Researcher: The target is a hotdog fold thioesterase from Bacteroidota: MNALIAGTLMESLGIIFTEYREGYICATMPVDARTKQPAGLLHGGASAALAESLGSMGSLALIDREKQSIVGIEINASHVRKVSEGFVTGQAELIARSTKLHVWQIRIIDEKSRLVCLSRLSVMVIDKKH

The starting binder is a nanobody: DVQLVESGGGLVQPGGSLRLSCAASGDISGAFSVGWYRQAPGKQRELVATIFIGGYIKYADSVKGRFTISRDNAKNTVYLQMNSLRPEDTAVYYCNANYVYGAGLQEDYWGQGTLVTVSS

Where do they meet?

Modeller: All structures and binding changes here are computed predictions, not measurements. Numbering runs sequentially along each chain, with no antibody scheme. Binder F32 in CDR1 rests on a hydrophobic patch of target F17, Y20, I25 and M57. CDR2 lies along the target strand from F17 to R21, while CDR3 reaches target I5, F17, M57 and R65. The best design so far serves as each variant's template.

Researcher: What is your verdict on F32→W/N98→D: a help, a hindrance, or neither?

Modeller: A large predicted hindrance. In the template, F32 sits on that patch and N98 against target R65, but the variant has no reliable placement. Tryptophan may be too bulky, although either mutation could be responsible.

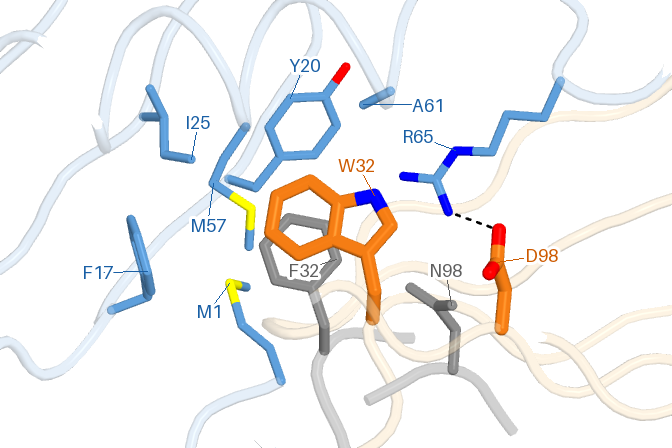
F32→W/N98→D with target F17, Y20, M57 and R65; old side chains are gray, new ones orange and target residues blue. Throughout, dashed lines are the polar contacts of just the one model drawn; only those that persist from model to model count as bonds in the text.

Researcher: What's the binding verdict on I53→N?

Modeller: Unfavorable: much weaker predicted binding. Binder I53 lies against target F17 and E19 and forms a backbone hydrogen bond with Y20. With asparagine, no convincing complex emerges, suggesting that hydrophobic packing helps hold the backbones together.

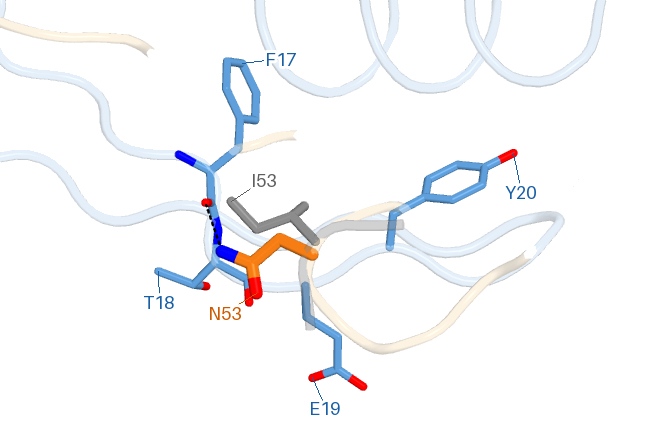
I53→N with target F17, T18, E19 and Y20.

Researcher: Is the binder improved by E107→Y?

Modeller: It appears so in the prediction, and this becomes the template. Neither residue at this CDR3 position holds a steady target contact, but binder Y99 gains packing against target M1. The benefit may be indirect, through loop shape.

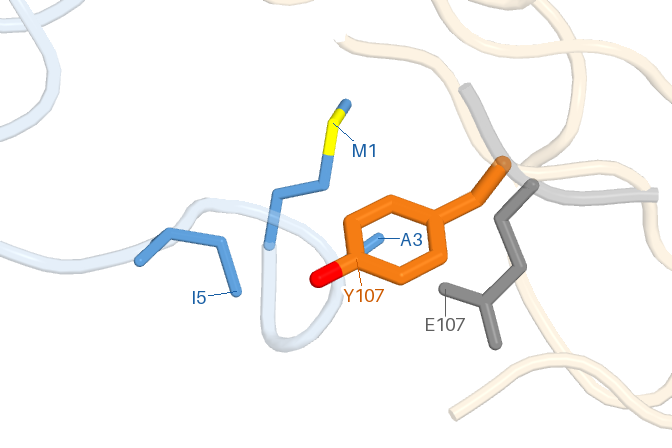
E107→Y with target M1, A3 and I5.

Researcher: Any binding benefit from Q106→W?

Modeller: No predicted benefit, no harm, so Q106 stays. In CDR3, its hydrogen bond to target R65 gives way to tryptophan packing against M57, L60 and R65. The added packing may just offset the lost bond.

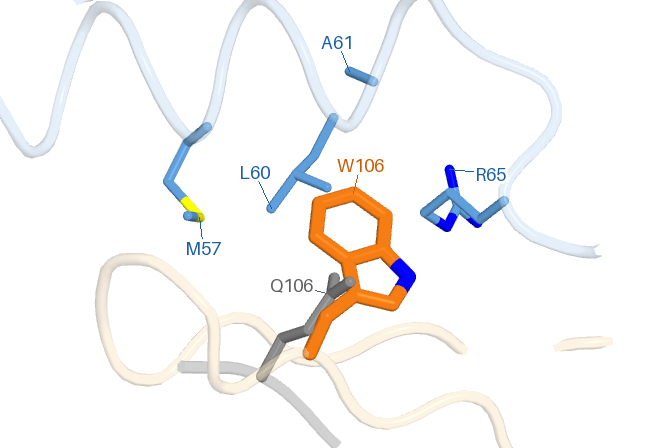
Q106→W with target M57, L60, A61 and R65.

Researcher: Does F32→K/L105→V leave binding intact?

Modeller: No, it severely impairs predicted binding, leaving no dependable pose. Binder L105 has no steady contact to lose, so the likelier cause is putting a charge where F32 meets the hydrophobic patch.

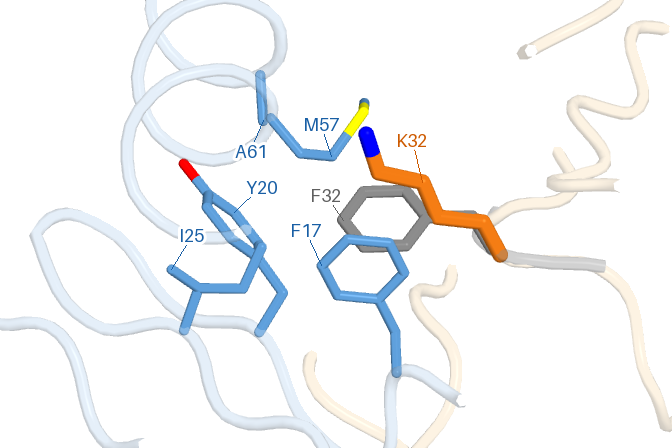
F32→K laid onto the template's pose, with target F17, Y20, I25 and M57.

Researcher: Is Y56→I/Y109→R a help, a hindrance, or neither?

Modeller: A major hindrance in the prediction, which cannot place the variant reliably. Binder Y56 in CDR2 leans on target Y20 and R21, whereas binder Y109 has no regular partner. Losing a ring suited to aromatic and arginine neighbours is a plausible cause, though not isolated.

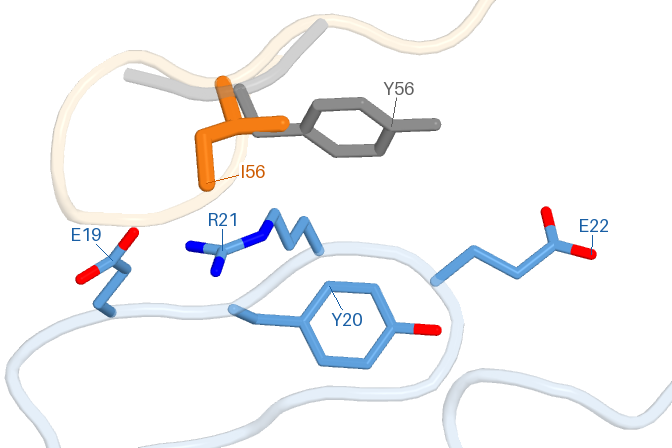
Y56→I laid onto the template's pose, with target Y20 and R21.

Researcher: What's the verdict on F52→Y/G54→D?

Modeller: Unfavorable: far weaker expected binding, with no settled arrangement. In the template, F52 contacts target Y20, and G54 grazes target T18 and E19. Aspartate might crowd the strand or repel E19, but the tyrosine's added hydroxyl could also matter.

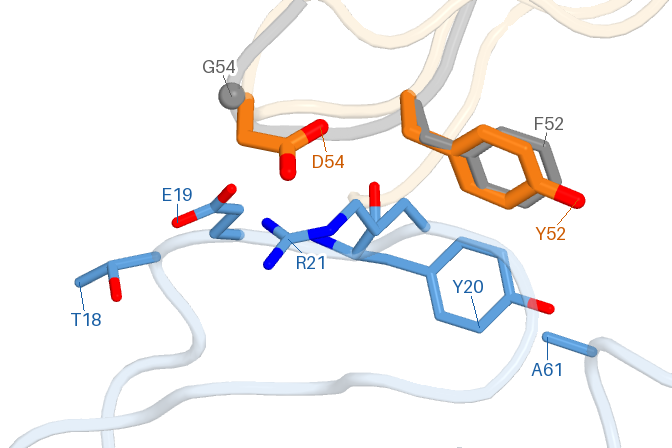
F52→Y/G54→D laid onto the template's pose, with target T18, E19 and Y20.

Researcher: Does Y99→D/A103→L improve the binder?

Modeller: It appears not; predicted binding worsens. Binder A103 only brushes target M10, E52 and S53, and leucine packs against M10 and S53. However, binder position 99 loses target M1, and binder V100 loses F17. Those losses may outweigh the new packing.

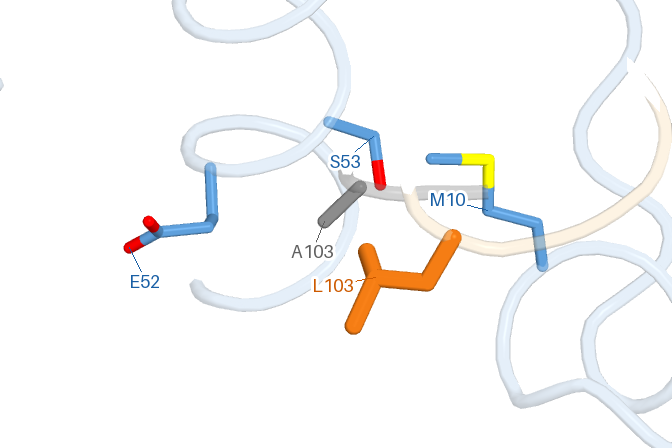
A103→L with target M10, E52 and S53.

Researcher: Any benefit from Y56→L/Y99→I?

Modeller: None. It's a serious predicted liability, with no trustworthy pose. The template's Y56 meets target Y20 and R21, and its Y99 meets M1. An aliphatic side chain again seems a poor substitute at 56, though it again has a companion mutation.

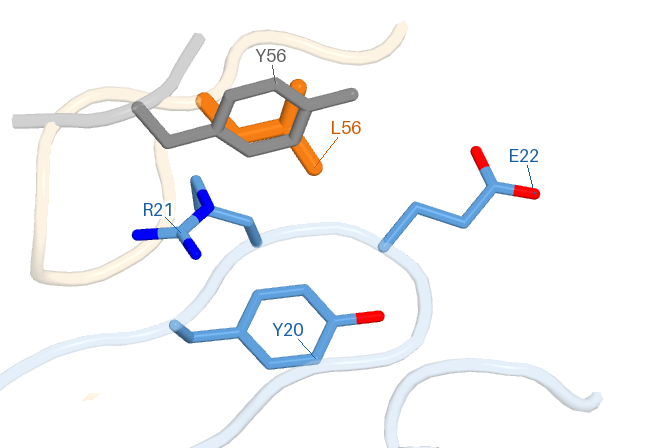
Y56→L with target Y20, R21 and E22.

Researcher: Does I53→R leave binding intact?

Modeller: No, modelled binding falls sharply and no clear complex remains. The template's I53 fits against target F17, T18 and E19 while bonding to Y20's backbone. Both asparagine and arginine fare badly on their own, suggesting a need for a compact hydrophobic side chain.

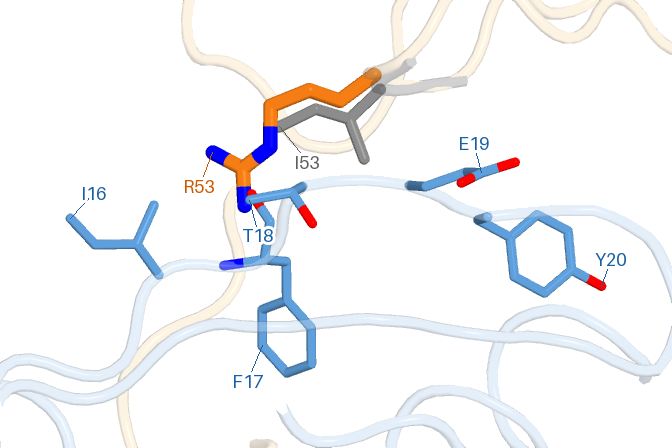
I53→R laid onto the template's pose, with target F17, T18, E19 and Y20.

Researcher: Your verdict on N98→F/G102→R: help, hindrance, or neither?

Modeller: A predicted help, and the new template. Binder N98 by now only skims target M57 and R65; phenylalanine packs against both. Binder G102 grazes target M10 and S53, while arginine makes a backbone hydrogen bond with E11, though near the like charge of target R34.

The pose shifts, and binder A103 gains target E11. Binder Y99 and Y101 lose target M1 and L4 respectively, and binder Q106 loses its bond to R65. This pair alone cannot show which mutation matters.

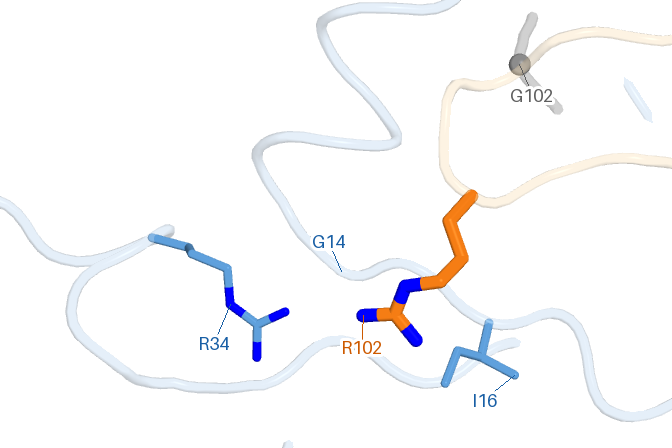
G102→R with target G14, I16 and R34, the old binder laid onto the new pose.

Researcher: What's the binding verdict on Y56→D/R102→H?

Modeller: Unfavorable: far weaker in the prediction. Binder D56 keeps target R21 but loses Y20, and H102 trades the E11 bond for packing on target M10. In the shifted pose, binder I53 and Y101 gain target F17 and I5, while binder Q44, V100 and A103 lose target K67, F17 and E11, respectively. The missing ring at 56 is again a suspect.

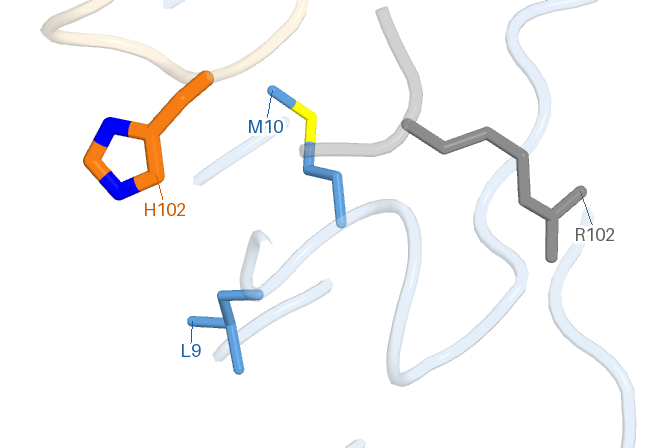
R102→H with target L9 and M10, the old binder laid onto the new pose.

Researcher: Is the binder improved by G54→H/R102→N?

Modeller: It appears not; computed binding worsens greatly, and the placement becomes uncertain. The template's G54 lightly touches target T18 and E19, and its R102 bonds to E11. Histidine may not fit beside the strand, but the two effects are not separated.

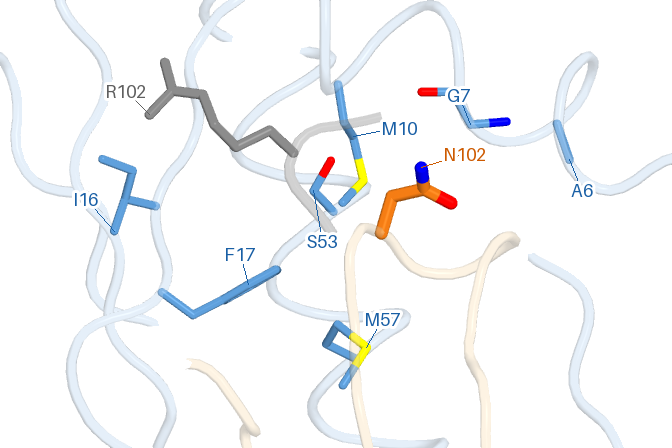
R102→N laid onto the template's pose, with target M10, F17, S53 and M57.

Researcher: Any benefit from the reversion R102→G?

Modeller: No benefit and no harm are predicted, so R102 stays. Glycine gives up the backbone bond and merely brushes target M10 and E11, and binder A103 also loses E11. Those contacts seem dispensable, which points to F98 as the source of the earlier gain.

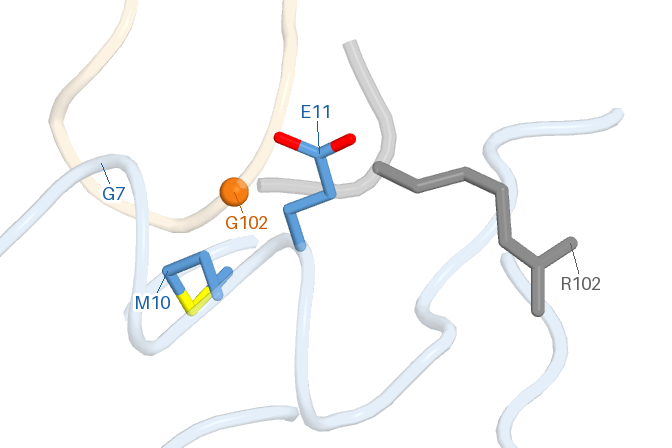
R102→G with target G7, M10 and E11, the old binder laid onto the new pose.

Researcher: Does Y56→D/F98→K leave binding intact?

Modeller: No, it is predicted to impair binding badly, with no credible pose. Charges replace the binder rings that rest on target Y20 and R21 and on M57 and R65. Lysine may also be repelled by R65, so both mutations could contribute.

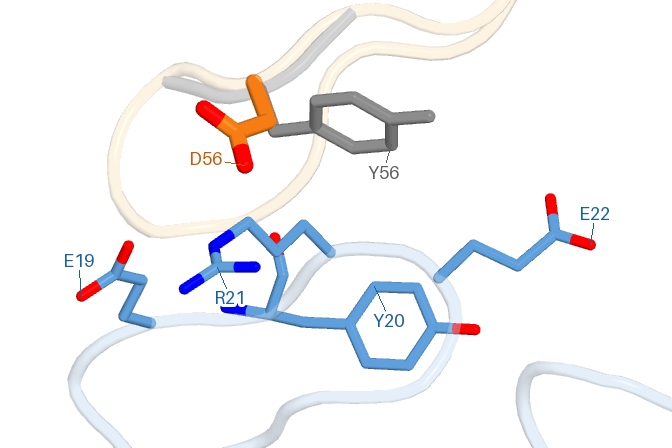
Y56→D laid onto the template's pose, with target Y20 and R21.

Researcher: Would you call Y99→I/Q106→W a help, a hindrance, or neither?

Modeller: A help to predicted binding, and both are carried forward. Binder Q106 only skims target M57 and L60, whereas tryptophan packs against L60 and R65. Position 99 has no steady contact either way, and binder Q44 loses target K67. Since Q106→W alone is neutral in an earlier template, the gain may depend on I99 or the presence of F98.

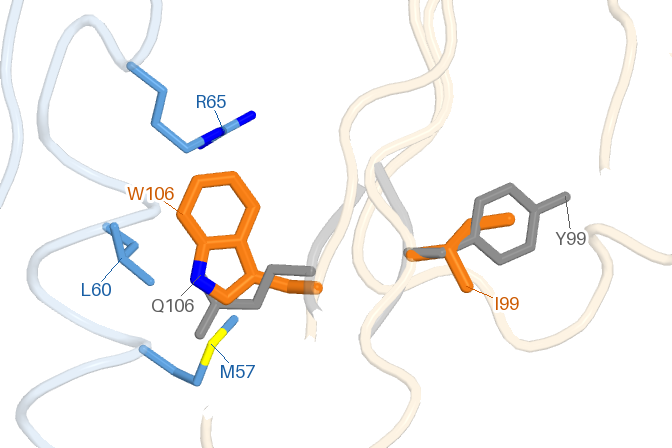
Y99→I/Q106→W with target M57, L60 and R65.

Researcher: What's the verdict on F52→Y/R102→L?

Modeller: Indifferent: no real predicted change, so the template stands. Binder Y52 keeps the contact with target Y20. Binder R102, now packed against target E11 and salt-bridged to it, gives way to leucine against T8, while binder K58 gains target E22. Tolerance of tyrosine here suggests that G54→D is the damaging half of that earlier pair.

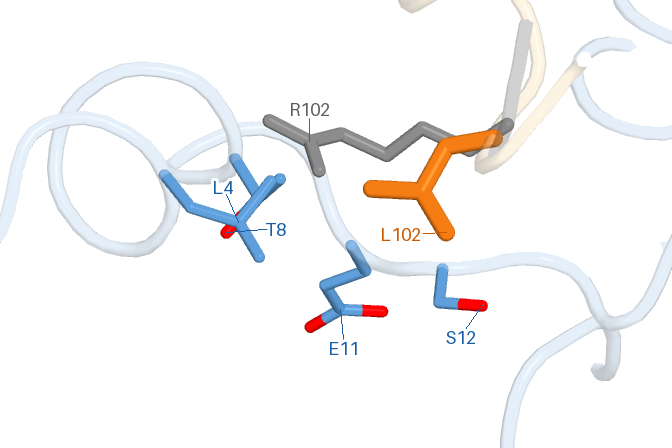
R102→L with target L4, T8, E11 and S12.

Researcher: Is the binder improved by Y101→A/A103→S?

Modeller: It appears so; predicted binding strengthens, and both are kept. Binder position 101 has no steady contact before or after, and 103 moves from grazing target S53 to grazing T8. The pose shifts: binder W106 trades target L60 for F17 and M57, and binder Y56 picks up Y20. Binder V100 and R102 lose their packing on M57 and E11, respectively. The pair may let CDR3 settle differently, but their own contacts don't explain the gain.

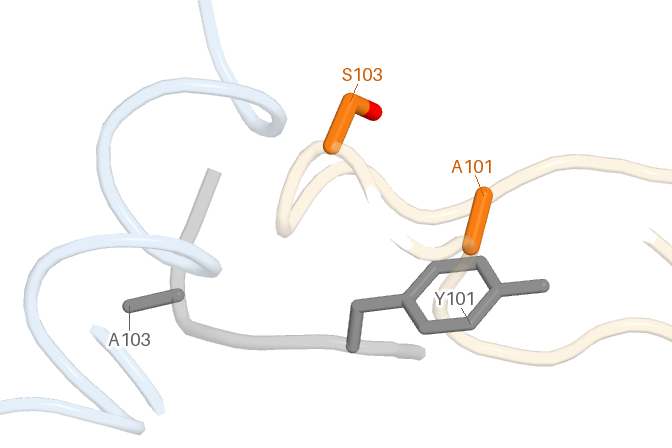
Y101→A/A103→S, the old binder laid onto the new pose, with no target residue close enough to draw.

Researcher: Which design is best overall?

Modeller: That variant, carrying N98→F/Y99→I/Y101→A/G102→R/A103→S/Q106→W/E107→Y. It is predicted to bind far better than the start, with a confidently modelled interface: DVQLVESGGGLVQPGGSLRLSCAASGDISGAFSVGWYRQAPGKQRELVATIFIGGYIKYADSVKGRFTISRDNAKNTVYLQMNSLRPEDTAVYYCNAFIVARSGLWYDYWGQGTLVTVSS

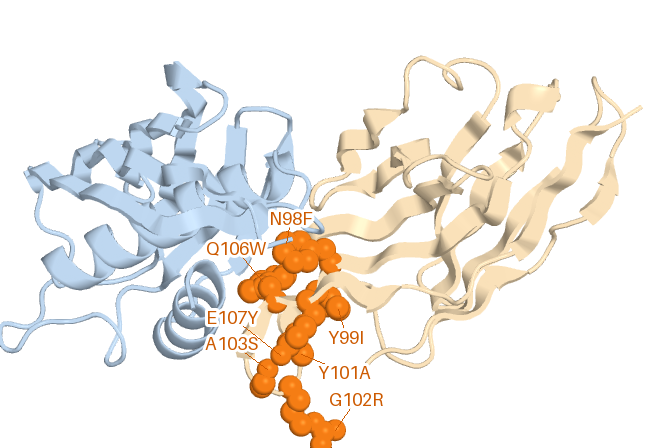
The whole final complex, with the target pale blue, the binder pale orange and side chains that differ from the start as orange spheres.

Researcher: What does this target want from a binder?

Modeller: The predictions favor a hydrophobic, largely aromatic core. Binder F32 covers target F17, Y20, I25, M57 and A61. Along the target strand, they favor isoleucine at binder 53 with its backbone bond to Y20, glycine at 54, tyrosine at 56 against Y20 and R21, and phenylalanine or tyrosine at 52. In CDR3, they favor F98 against target M57, L60 and R65 and, in this loop context, W106 against target F17 and M57. Binder G104 adds a backbone bond to target T8, and L105 rests on target L4.

Around that core, binder R45, K58 and D108 form modelled salt bridges with target E66, E22 and R65, respectively. Framework Q44 bonds to target K67, and W110 lies against target E66. None of these is varied, so their importance is unknown.

The predictions argue against polar or charged residues at binder 53 and, less directly because the mutations come in pairs, against replacing F32, removing the ring at 56 or adding a side chain at 54. They favor preserving CDR1 and CDR2 while exploring CDR3, where even positions without steady contacts can improve predicted binding.